Biochemist: The target is an MmcQ-like protein: MLTEERFCKLALGFPEAVQSGHFDVTDFRVRGKIFATLRPKDGRAVVKLSPDEQRLLMETAAGQFEPIPGSWGQRGWTRVVLDMADEASVRHAMAMGWRSVAPKTLLQAAP

The starting binder is a nanobody: QVQLVESGGGLVQAGGSLRLSCAASGYTGDIALMGWFRQAPGKEREGVAAMFLEDGYTLYADSVKGRFTISRDKGKNTVYLQMDSLKPEDTATYYCAALTDFTDFPGDLQWGQGTQVTVSS

Backbone model:
């Protein structure tokens, strides 16, 4: 089980991560690109993964991740099932998302 | 581009064990994750086990938990899959997969050629 508060703290722990928003959704970005979102109204937590990464986590962390509906889910946008998710699995999923959108120069400088 | 070479597949009786190896080479930078997928004839490729190489965190499909163990050589980009208590339903081609540093296709896994595991009853 992972709280919304912990989800936000994990996201903000990545290099140059910033919190922003659009409409009723909080998003977490690195250099303008979103790697995670949270909608506080209904607790919908989402990480940006590739379709390959999504499939891996759905199969090896069963019950913790599911695609969001429609073409967004088919492109790898993945809901974190907060009630079932553990913090370590979510941190690693966020790391995959952060790495996929971070610029090369930041990846080379990251510890 | 990373090259992944699997080995260790074969024929084994139900209840037996096999150890698969996957060695990674030909890459620039770090490998973030290595893992194993499998594909039985007529089925989609499915994830079996994965290891995040930075901290050694592991994940397993429910169907193999307690029977399969992913491990690595320290200082080398080689991972192993120890498969114990094998069942006929574990019969499949097993593929090594890796997630390397940022490339033109971020998030895409790189694949090995596969090694056959056949478990007879």
């Amino acid at each position: 089980m992972l709280t919304e508060e912990r989800f936000c703290k994990l996201a903000l722990g990545f290099p140059e991560a910033v919190q922003s928003g659009h409409f009723d959704v909080t998003d977490f970005r690195v250099r303008g690109k979103i790697f995670a979102t949270l909608r506080p109204k209904d607790g919908r937590a989402v990480v940006k993964l590739s379709p390959d990464e999504q499939r891996l986590l759905m199969e090896t962390a069963a019950g913790q991740f599911e695609p969001i509906p429609g073409s967004w889910g088919q492109r790898g946008w993945t809901r974190v099932v907060l009630d079932m998710a553990d913090e370590a699995s979510v941190r690693h999923a966020m790391a995959m998302g952060w790495r996929s959108v971070a610029p090369k120069t930041l990846l080379q400088a990251a510890p | 581009q990373v090259q992944l070479v699997e080995s260790g597949g074969g024929l084994v009786q139900a209840g037996g064990s096999l150890r698969l190896s996957c060695a990674a080479s030909g890459y620039t930078g770090d490998i973030a994750l290595m893992g194993w997928f499998r594909q039985a004839p007529g089925k989609e490729r499915e994830g079996v086990a994965a290891m995040f190489l930075e901290d050694g965190y592991t994940l397993y499909a429910d169907s193999v938990k307690g029977r399969f163990t992913i491990s690595r050589d320290k200082g080398k980009n080689t991972v192993y899959l120890q498969m114990d208590s094998l069942k006929p339903e574990d019969t499949a081609t097993y593929y090594c997969a890796a997630l390397t540093d940022f490339t033109d296709f971020p998030g895409d896994l790189q694949w090995g050629q596969g090694t056959q595991v056949t478990v007879s009853s």

Where do they meet?

Structural biologist: On a mostly helical surface. Numbering each chain sequentially, binder Leu33, Phe37 and Ala50 gather around target Leu56. CDR2 lies against target His92, and CDR3 reaches target Asp52 and Arg99. All the structures and outcomes here are computed predictions, not measurements.

Biochemist: What does L59V do in CDR2?

Structural biologist: Predicted binding is weaker. Leu59 rests against target Thr60, and with valine the model finds no reliable pose. The shorter side chain may fit this spot less well.

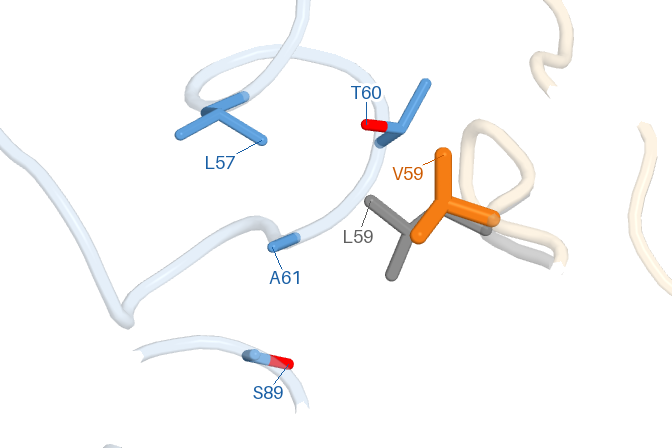
L59V near target Leu57, Thr60, Ala61 and Ser89, with the old side chain gray, the new one orange and target residues blue. These views use one predicted model apiece and draw its polar contacts as dashes; a bond that most other predictions lack is treated as absent in the text.

Biochemist: And Y57K, in the same loop?

Structural biologist: The calculation disfavors it. Tyr57 hydrogen-bonds to target Asp86 and Ser89 and lies against Ala88, Ser89 and His92. The mutant cannot be placed confidently, perhaps because lysine lacks a flat ring to cover that patch.

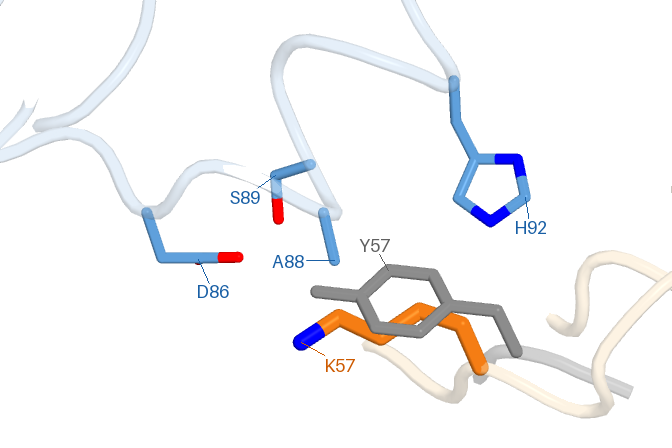
Y57K with target Asp86, Ala88, Ser89 and His92.

Biochemist: What about L109F in CDR3?

Structural biologist: The modelled interface improves. Phenylalanine keeps leucine's packing and backbone hydrogen bond with target Asp52 and also reaches Glu53 and Leu56, which probably helps here. This mutant becomes the reference, the best design so far, on which further changes are made and judged.

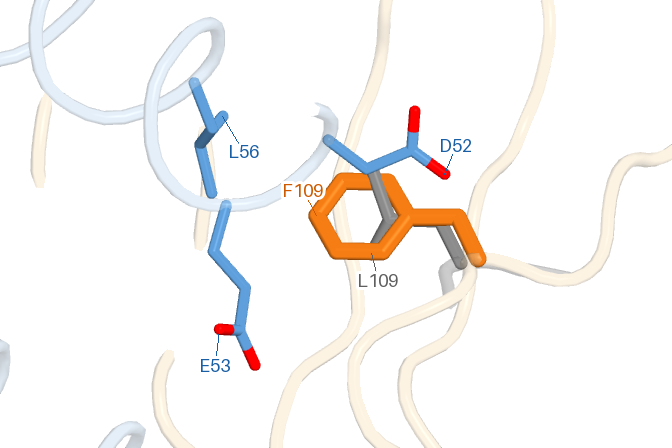
L109F with target Asp52, Glu53 and Leu56.

Biochemist: How does F52H fare in CDR2?

Structural biologist: It is far less likely to bind, by the model. Phe52 packs against target His92 and Met96, while the mutant has no dependable pose. A smaller, more polar ring presumably suits the methionine poorly.

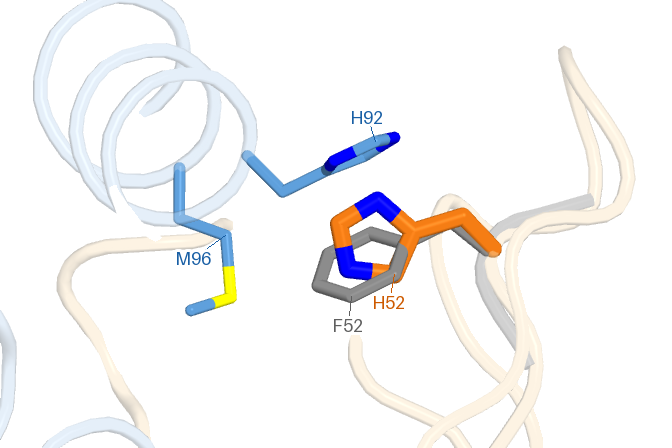
F52H laid onto the earlier design's pose, with target His92 and Met96.

Biochemist: And Y57F?

Structural biologist: Predicted binding is stronger, and the reference takes this change. The hydrogen bond to target Ser89 goes, but the ring still covers Ala88, Ser89 and His92. Alongside the lysine result, that suggests the ring matters and the hydroxyl is dispensable.

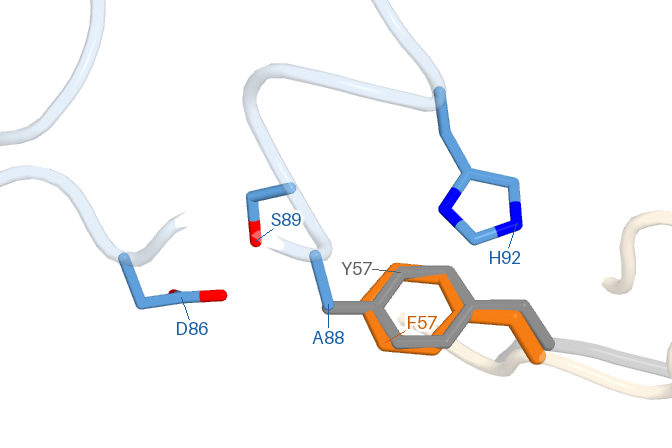
Y57F with target Asp86, Ala88, Ser89 and His92.

Biochemist: What happens with D101T in CDR3?

Structural biologist: The prediction hardly moves, so the reference stays. Asp101 forms a salt bridge with target Arg99 and touches target Leu107; threonine only packs against Arg99. A new contact between binder Phe102 and target Gln108 may offset the loss.

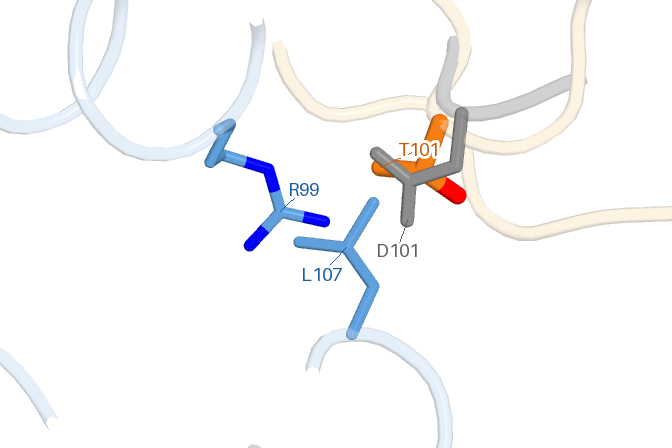
D101T with target Arg99 and Leu107.

Biochemist: And going back to leucine with F109L?

Structural biologist: The modelled interface deteriorates. Leucine holds target Asp52 but gives up Glu53 and Leu56, and binder Asp101 loses target Leu107. The ring's reach again seems useful in this setting.

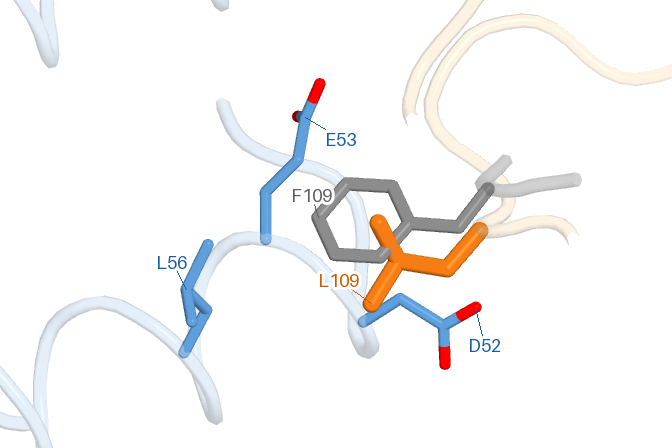
F109L with target Asp52, Glu53 and Leu56.

Biochemist: What does A32Y do in CDR1?

Structural biologist: It is favored by the calculation and joins the reference. Tyrosine keeps alanine's contact with target Arg99 and is long enough to hydrogen-bond to Glu53, a plausible source of the gain. Elsewhere, binder Phe102 picks up target Lys104, Leu107 and Gln108. Binder Leu99 leaves target Met96, and binder Phe109 loses both target Glu53 and its backbone bond to Asp52.

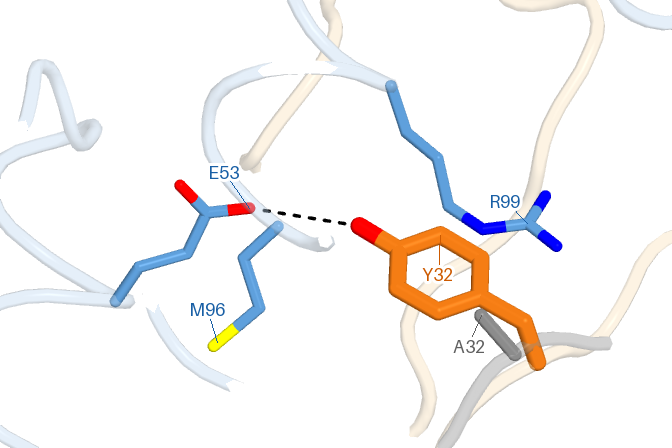
A32Y with target Glu53, Met96 and Arg99.

Biochemist: How about L53F in CDR2?

Structural biologist: Predicted binding is about the same, and leucine stays. Neither side chain touches the target consistently. Binder Phe109 regains its bond to target Asp52, while binder Asp104 loses a salt bridge with target Lys104.

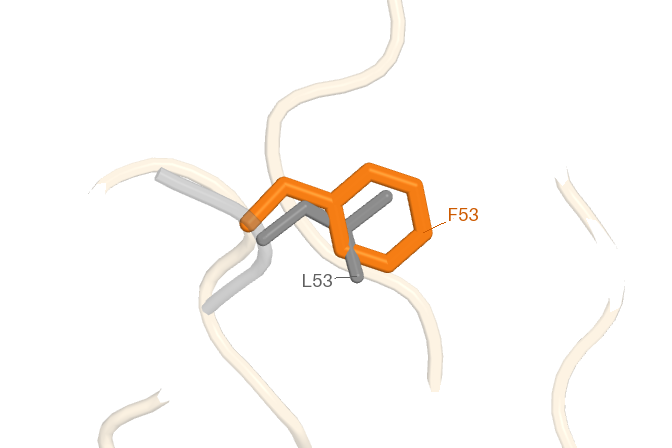
L53F, with no target residue close enough to draw.

Biochemist: And G107F in CDR3?

Structural biologist: The calculation strongly disfavors it. The Gly107 backbone hydrogen-bonds to target Ser50, and the mutant finds no convincing placement. There may be no room for a ring, or the loop may need a conformation that glycine allows.

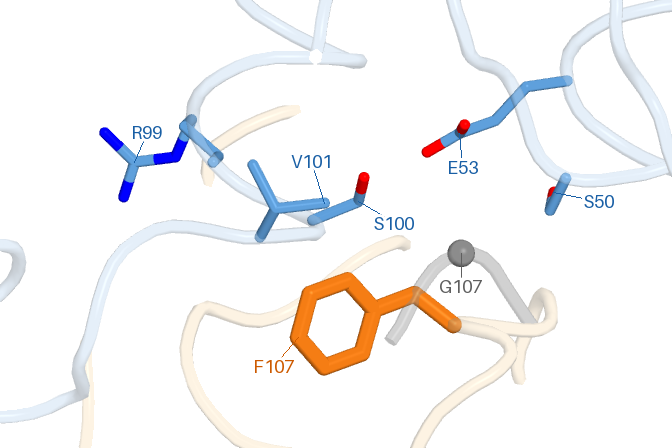
G107F with target Ser50, Glu53, Arg99, Ser100 and Val101.

Biochemist: What about P106A next door?

Structural biologist: This mutant is less likely to bind, by the model. Proline leans on target Ser100, alanine makes no lasting contact, and binder Phe102 loses target Lys104, Leu107 and Gln108. Proline's rigidity probably helps shape the loop.

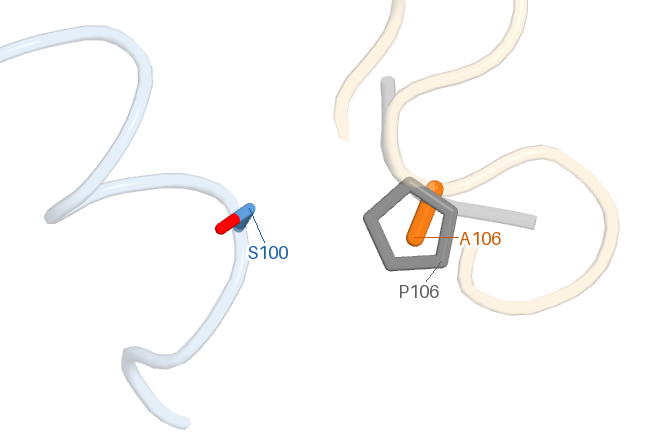
P106A with target Ser100.

Biochemist: And reversing a CDR3 charge with D108K?

Structural biologist: The modelled interface improves, giving a new reference. Asp108 sits near target Asp52, another negative charge. Lysine only grazes that residue, so relief of repulsion is a likelier explanation than a new ion pair.

Binder Tyr32 also gains target Met96, binder Tyr60 bonds backbone to backbone with target Thr60, and binder Phe109 recovers its bond to target Asp52. Binder Phe102, Asp104 and Pro106 lose target Leu107, Lys104 and Ser100, respectively.

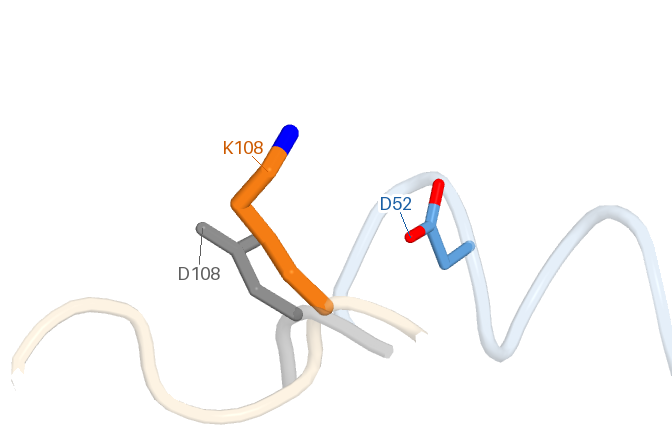
D108K with target Asp52.

Biochemist: What does F52E do?

Structural biologist: Predicted binding is much weaker. Glutamate touches and hydrogen-bonds to target His92 but lacks phenylalanine's contact with Met96. Binder Tyr32 also loses that methionine, and binder Asp55 stops packing against the histidine. A polar bond seems a poor substitute for hydrophobic cover.

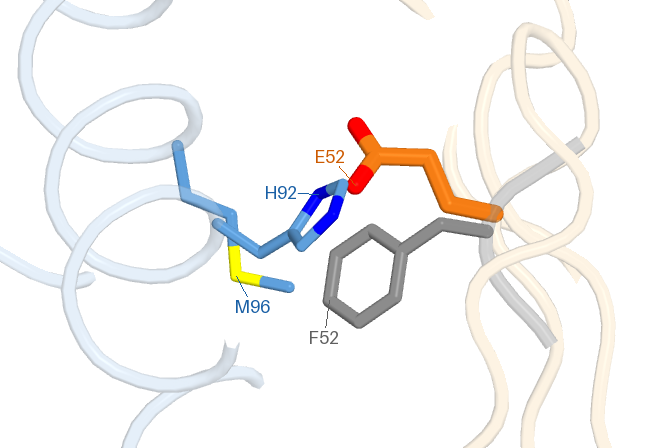
F52E with target His92 and Met96.

Biochemist: And F102Y in CDR3?

Structural biologist: The calculation is essentially indifferent, so the reference stands. Phe102 touches target Lys104, whereas tyrosine has no steady partner, suggesting that this contact contributes little.

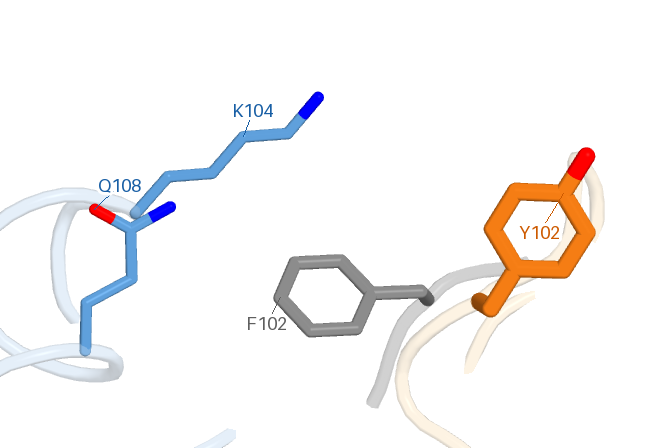
F102Y with target Lys104 and Gln108.

Biochemist: How does F52N fare?

Structural biologist: The modelled interface deteriorates sharply. Asparagine keeps target His92 but loses Met96. Binder Tyr32 loses Met96 too, and binder Tyr60 its backbone bond, although binder Phe102 and Pro106 regain target Leu107 and Ser100. Since asparagine is neutral, the shared problem at this position appears to be losing a large nonpolar ring.

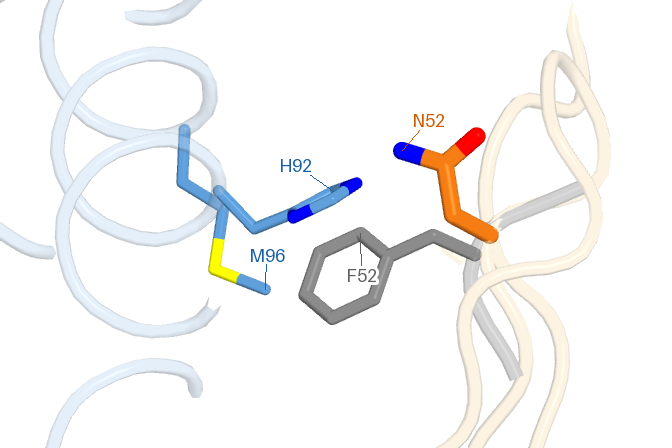
F52N with target His92 and Met96.

Biochemist: What does F109L do on the current reference?

Structural biologist: This time predicted binding is about level, and phenylalanine stays. Leucine keeps the contacts with target Asp52 and loses only Leu56. The ring may matter less now that binder Tyr32 engages target Glu53 in its place.

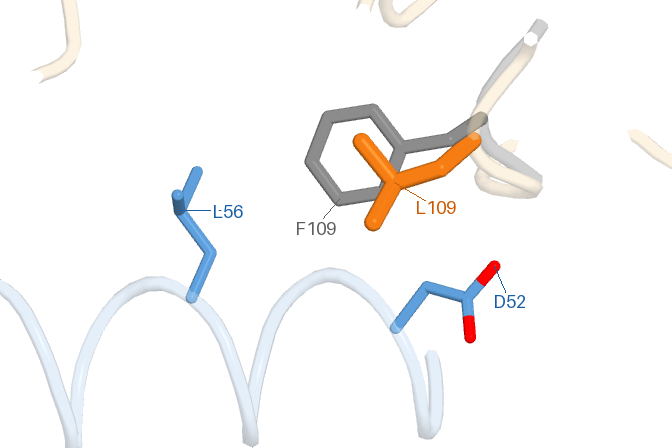
F109L with target Asp52 and Leu56.

Biochemist: And L59K?

Structural biologist: By the model, it is much less likely to bind. Lysine keeps leucine's packing against target Thr60 and Ala61, adding a salt bridge with Asp86 and a hydrogen bond to Ser89, while binder Phe102 gains target Leu107. Those contacts don't explain the result. Losing the backbone bond between binder Tyr60 and target Thr60 may contribute, as may partly burying a charge.

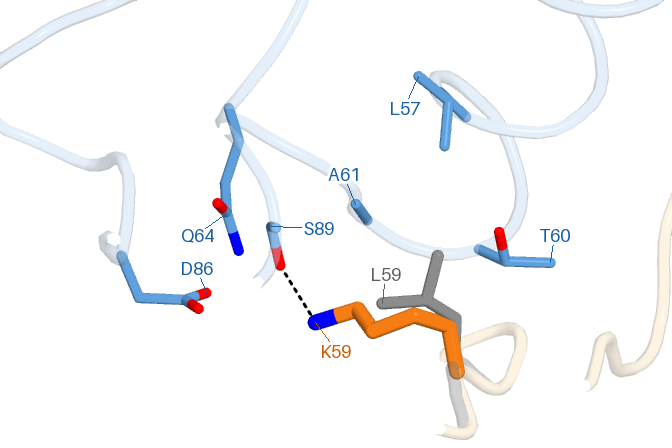
L59K with target Thr60, Ala61, Asp86 and Ser89.

Biochemist: Which design comes out best overall?

Structural biologist: A32Y+Y57F+D108K+L109F, with a confidently modelled interface and far stronger predicted binding than the start. Its sequence is: QVQLVESGGGLVQAGGSLRLSCAASGYTGDIYLMGWFRQAPGKEREGVAAMFLEDGFTLYADSVKGRFTISRDKGKNTVYLQMDSLKPEDTATYYCAALTDFTDFPGKFQWGQGTQVTVSS

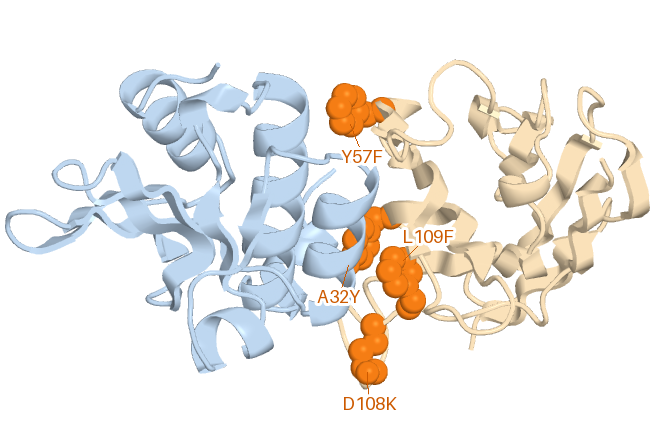
The final complex, with the target pale blue, the binder pale orange and the side chains that differ from the start as orange spheres.

Biochemist: So what does this target want from a binder?

Structural biologist: The predictions favor nonpolar packing from CDR2: Phe52 over target His92 and Met96, Phe57 over target Ala88, Ser89 and His92, and Leu59 against target Thr60 and Ala61. Binder Leu33, Phe37 and Ala50 cover target Leu56, though no mutant tests them. In CDR1, the model prefers Tyr32, which reaches target Glu53 and Met96.

In CDR3, it favors Pro106 and Gly107, probably for loop shape, and lysine over aspartate at position 108, near target Asp52. The benefit of binder Phe109 depends on its surroundings, and binder positions 53, 101 and 102 tolerate the changes tried.

The calculations argue against polar replacements for binder Phe52, lysine at 57 or 59, valine at 59 and bulk at 107. Here an added hydrogen bond or salt bridge is no guarantee of stronger predicted binding when it costs a well-fitted hydrophobic side chain.